# Tuning a minibinder against a HigA antitoxin

The target is an addiction module antidote protein of the HigA family, the antitoxin half of a bacterial toxin–antitoxin pair.

Target sequence: MKQATRKPTTVGDILLYEYLEPLELKINELAEILHVHRNTVSALVNNNRKLTMDMAYRLAKAFDTSVDFWINLQTAVDLWEVENDMRVQEELSRINTAEKFISQRNLNKKAA

The starting binder, a helical protein of 67 residues: MTERQLKNARLFVEAIKKSPGGAPYERLQKEAEEKGISLAEAIKERLEQLFGEDNFDEEDVEELLKE

The site spans the target's N-terminal loop (Q3 to T9), a helical stretch from I14 to L23, and a mostly helical region from F63 to A76. Every structure and binding outcome here came from computation rather than experiment. A script chose the mutations, building each mutant on the best design so far, called the parent.

## 1. G52A

The predicted affinity of G52A trailed that of the parent. Binder G52, in the loop after helix 3, made backbone-to-backbone hydrogen bonds with target T5 and R6. The mutant could not be placed reliably, but glycine adopts backbone shapes that alanine resists, and this pairing may need one.

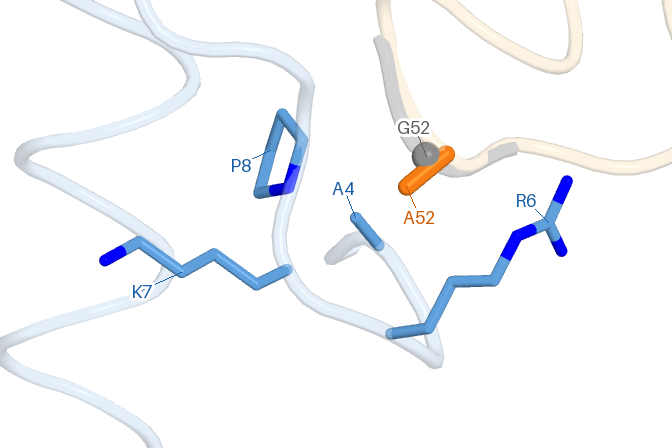
G52A beside target A4, R6, K7 and P8, with the old side chain in gray, the new one in orange and target residues in blue. Each close-up shows one of several predicted models, with close polar atoms joined by dashes; a bond that most other predictions lack is treated as absent in the text.

## 2. R46N/D54Y

For R46N/D54Y, computed affinity was far lower than the parent's. Binder R46 on helix 3 had formed a salt bridge with target E18, and binder D54 one with target R6. The mutant's pose was uncertain. Both replacements are neutral, so lost charge pairing is a likely cause, though their shares cannot be separated.

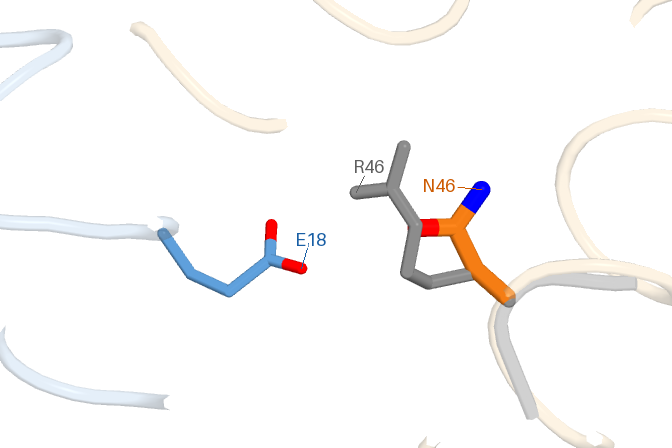
R46N near target E18, with the mutant laid onto the parent's pose.

## 3. L11H/D54Q

With L11H/D54Q, the binder was predicted to hold the target more loosely. Its L11, on helix 1, had rested against target D68 and F69. No dependable complex emerged, but polar histidine may suit that aromatic neighbour less well, and glutamine lacks the charge that paired with target R6.

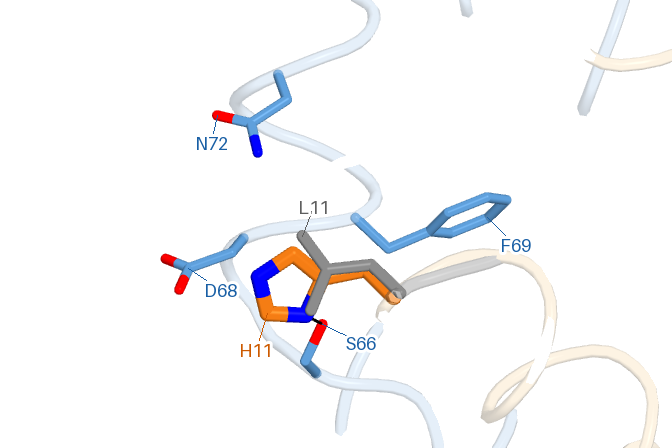
L11H among target S66, D68, F69 and N72.

## 4. L11M/D54V

If tested, L11M/D54V would be expected to come out behind the parent. Methionine kept binder position 11 hydrophobic, while valine could not form the salt bridge to target R6. The pose was again unresolved. Losing binder D54 was the common thread with mutants 2 and 3, although none changed it alone.

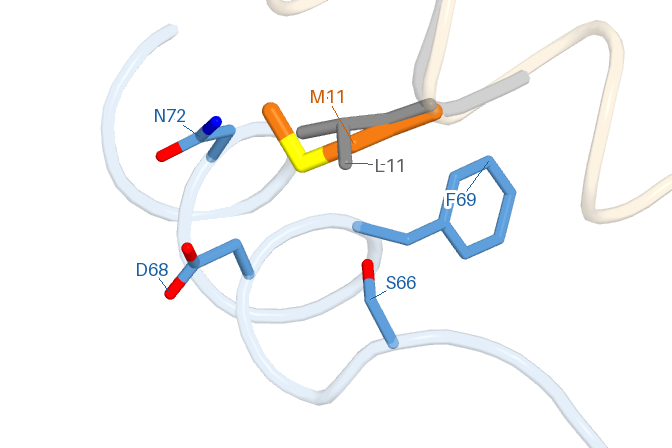
L11M among target S66, D68, F69 and N72.

## 5. P24L

P24L appeared to improve predicted binding greatly. The proline, in binder helix 2, had no consistent target contact, and leucine only grazed target E18 and Y19. Elsewhere, binder P20 met target L23, binder R27 hydrogen-bonded to the backbone of target Y17, and binder F51 reached target N72, while binder A15 left target T65.

Leucine's own contacts hardly explain so large a gain. Proline lacks a backbone NH and restricts the chain, so replacing it may have let helix 2 settle better. P24L became the parent.

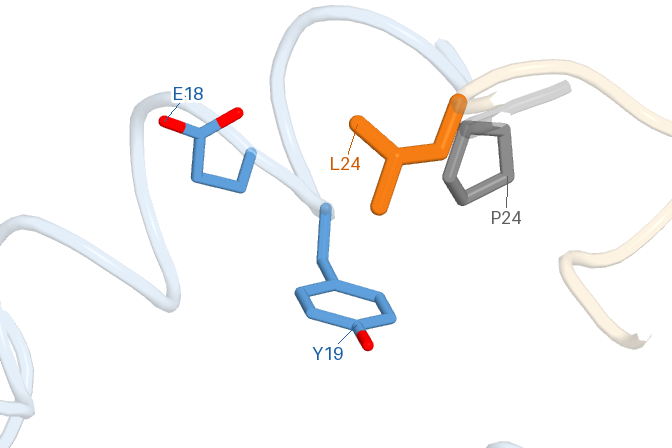
P24L next to target E18 and Y19.

## 6. R27W/G52W

Relative to the new parent, R27W/G52W greatly weakened the modelled association. Binder R27 on helix 2 had bonded to target Y17's backbone, paired with target E18 and leaned on target P22. Tryptophan cannot replace that charge, and at binder position 52 it probably disturbed the loop pairing. With no trustworthy pose, either could be responsible.

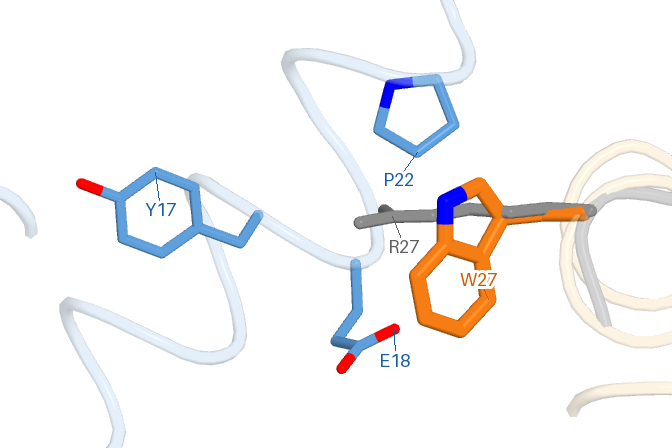
R27W near target Y17, E18 and P22, with the mutant laid onto the parent's pose.

## 7. R4N/F51E

The affinity computed for R4N/F51E fell far short of the parent's. Binder R4 on helix 1 had touched target Q3, while binder F51 on helix 3 lay against target N72, L73 and A76. The new contacts were unclear. Burying glutamate against leucine and alanine should be costly, though R4N may have contributed.

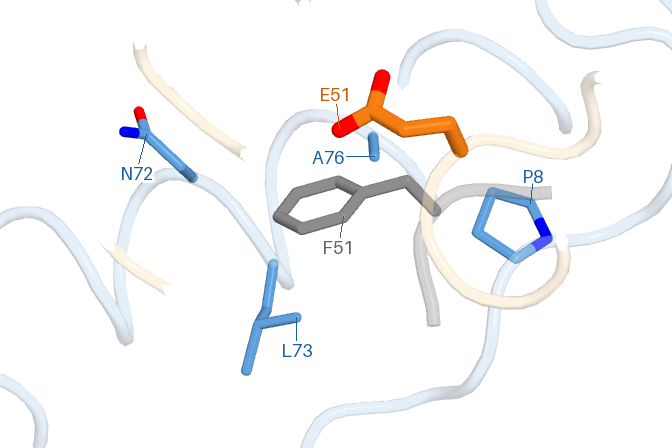
F51E facing target P8, N72, L73 and A76.

## 8. L24H/F51W

L24H/F51W had lower predicted affinity than the parent. Histidine settled against target E18 and Y19 and hydrogen-bonded to the former's backbone. Tryptophan, however, kept only target L73 of phenylalanine's partners, and binder N8 stopped packing against target N72. The larger ring may have fitted poorly, despite added contacts nearby with target A4 and T9, but the histidine cannot be cleared.

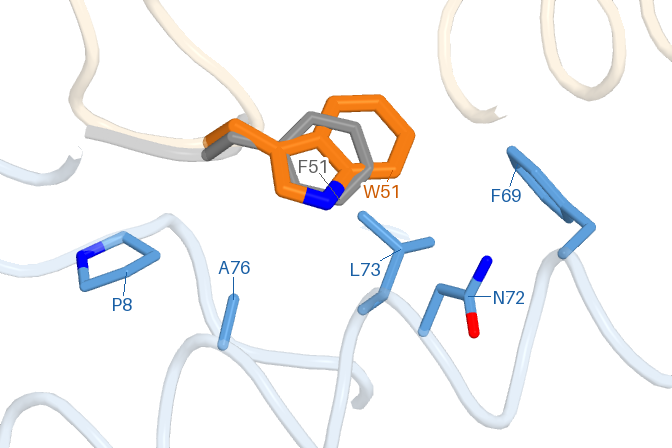
F51W among target P8, F69, N72, L73 and A76.

## 9. P20F/L24R

P20F/L24R was modelled as binding more loosely. In the binder loop after helix 1, phenylalanine kept proline's contact with target L23 and added target Y19 and F63. Binder R24 formed a salt bridge with target E18, and binder S19 bonded to target F63's backbone.

Meanwhile, binder R27 lost its bond to target Y17, and binder F51 left target N72. Perhaps the new contacts came at the expense of better ones.

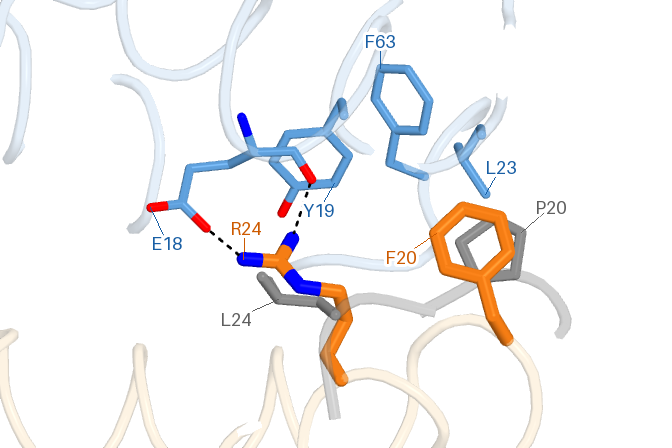
P20F/L24R with target E18, Y19, L23 and F63.

## 10. K18R/L50M

In a test, K18R/L50M would be expected to finish ahead of the parent. On binder helix 1, lysine had simply rested against target D64, whereas arginine added a salt bridge and a hydrogen bond to its backbone. On helix 3, methionine preserved leucine's backbone pairing with target T9 and packing against target I14 and L73, and also reached target F69.

Arginine's broad charged tip and methionine's flexible reach could each have helped. Both were carried forward alongside P24L.

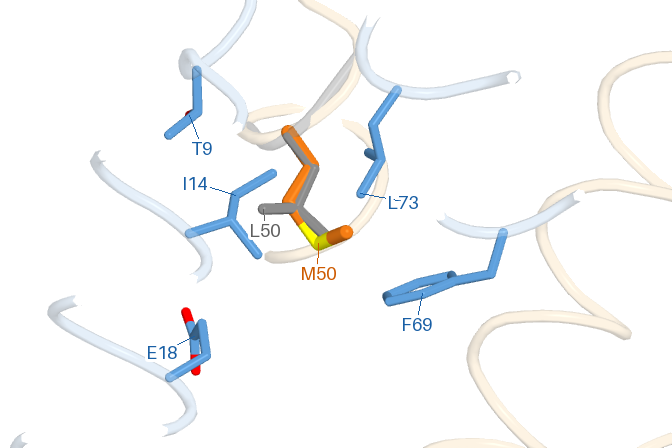
L50M among target T9, I14, E18, F69 and L73.

## 11. Q49E

Q49E appeared to leave predicted binding about the same. This helix 3 position hydrogen-bonded to target T9 through its backbone before and after, which probably explains the tolerance. Binder R18 lost its bond to target D64's backbone without evident cost. The parent kept glutamine.

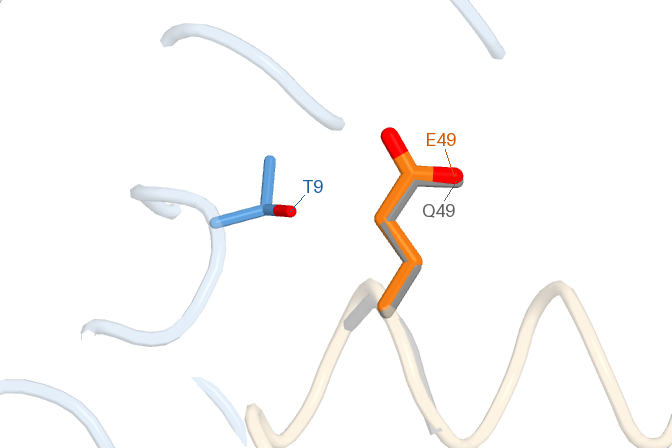
Q49E beside target T9.

## 12. L28Y/G52A

Compared with the parent, L28Y/G52A weakened the computed association. On binder helix 2, tyrosine hydrogen-bonded to target E18, where leucine had made no lasting contact. Alanine traded glycine's backbone bonds with target T5 and R6 for packing against target R6 and P8, and binder M50 lost target F69 and L73. Those losses seemingly outweighed the new bond.

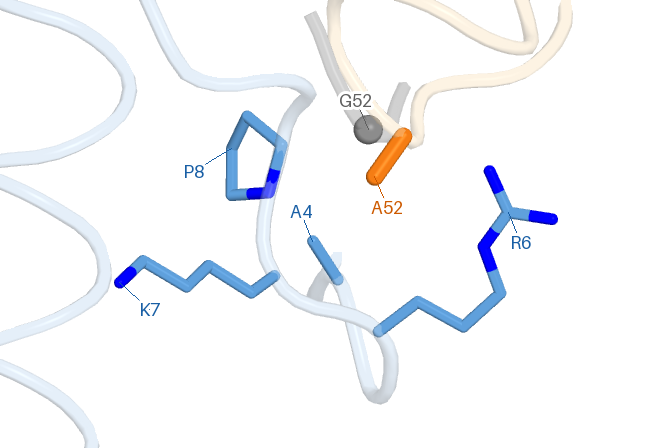
G52A in the double mutant, beside target A4, R6, K7 and P8.

## 13. G52A

With G52A alone, predicted affinity trailed the current parent's by a wide margin. Alanine again pressed against target R6 and P8 instead of pairing with the target backbone. Binder Q49 lost its bond to target T9, and binder R4 and E53 both left target Q3. An added methyl group was apparently enough to unseat the loop.

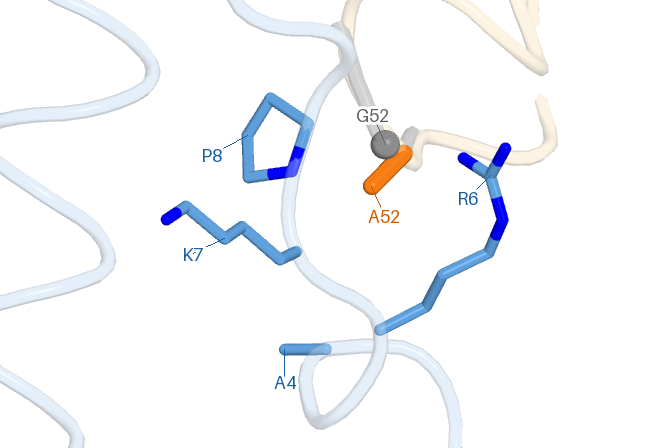
G52A alone, beside target A4, R6, K7 and P8.

## 14. A15G

For A15G, modelled affinity was lower than the parent's. Alanine on binder helix 1 had sat against target F69, while glycine merely brushed target T65. Binder M50 also lost target F69 and L73, although binder L24 gained target Y19, P22 and L23. Removing the methyl probably loosened the hydrophobic cluster, and glycine tends to destabilize helices.

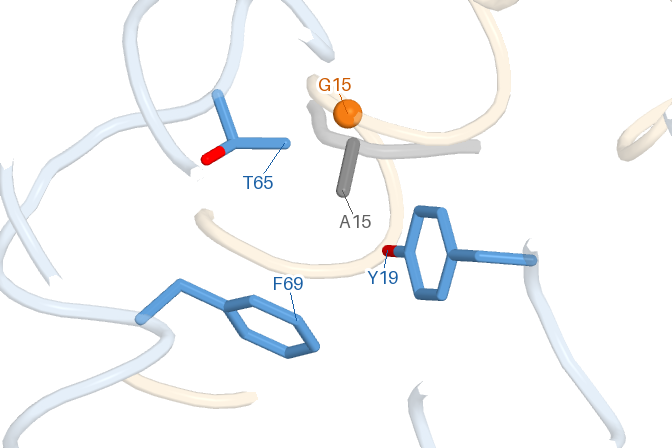
A15G with target Y19, T65 and F69.

## 15. G52Q/E53Y

Carrying G52Q/E53Y, the binder was predicted to grip far more loosely. Next to the glycine, binder E53 had touched target Q3 and bonded through its backbone to target R6. The mutant had no convincing placement. Given G52A, glutamine is the natural suspect, though tyrosine's effect was not isolated.

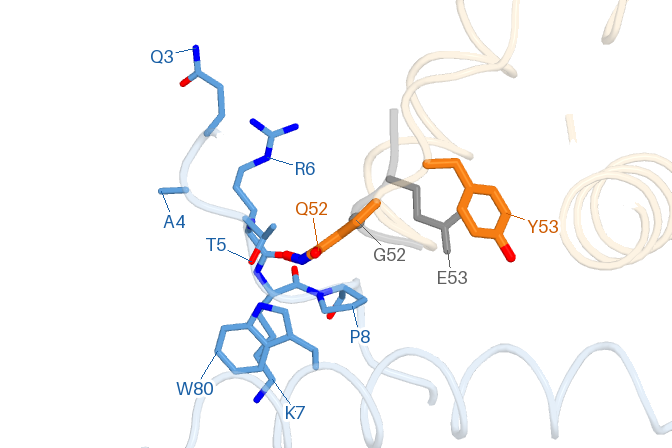
G52Q/E53Y with target Q3 through P8 and W80.

## 16. P20K/R27K

If tested, P20K/R27K would be expected to land far behind the parent. Binder K20 gave up proline's contact with target L23, while K27 kept all of arginine's contacts with target Y17, E18 and P22. Binder A23 gained target P22, but binder K7 lost a salt bridge to target D68 and binder A15 left target F69.

The contacts only partly explain so large a drop. Proline may have been holding the loop in shape, or lysine may make weaker versions of arginine's bonds.

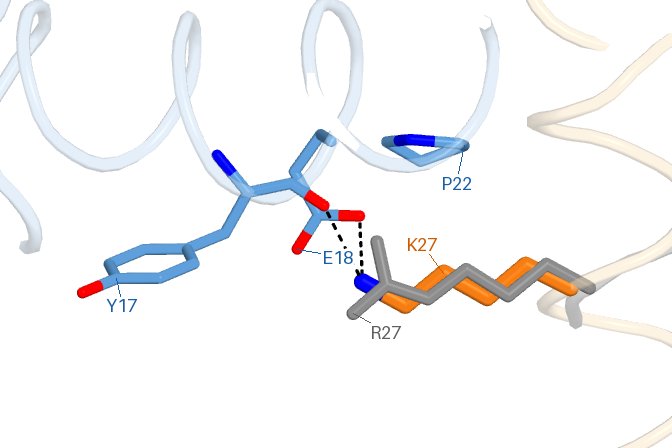
R27K beside target Y17, E18 and P22.

## What this target wants

The best design was K18R/P24L/L50M, with a confidently modelled interface and far better predicted binding than the start.

Final sequence: MTERQLKNARLFVEAIKRSPGGALYERLQKEAEEKGISLAEAIKERLEQMFGEDNFDEEDVEELLKE

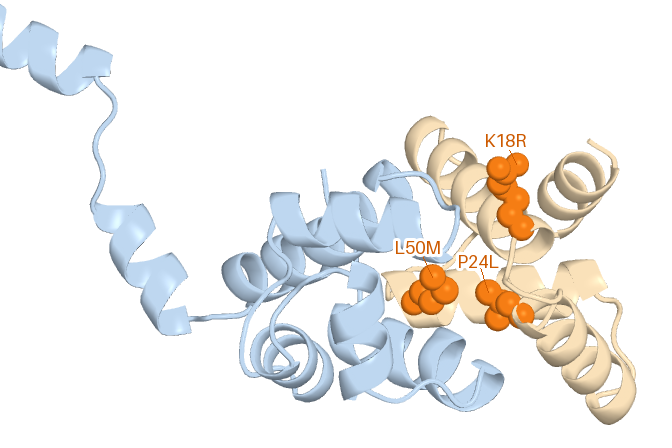
The final complex, with the target in pale blue, the binder in pale orange and side chains that differ from the start as orange spheres.

Along the target's N-terminal loop, the predictions favor backbone hydrogen bonding from the binder segment spanning positions 48 to 53, with glycine at 52. Against target I14, F69, L73 and A76, they favor hydrophobic side chains: binder L11, F12, A15, M50 and F51. Near target E18 to L23, they favor leucine over proline at binder position 24 and, less certainly, proline at 20.

Around that core, they favor complementary charges: binder R27 and R46 for target E18, binder R18 for target D64, binder K7 for target D68, and binder D54 for target R6. None of these charges was tested alone.

The predictions argue against any side chain at binder position 52 and against glycine at 15. On the weaker evidence of paired mutations, they also discourage charge or extra bulk at 51 and neutralizing the salt bridges. New contacts were no guarantee of better predicted binding when existing ones were lost.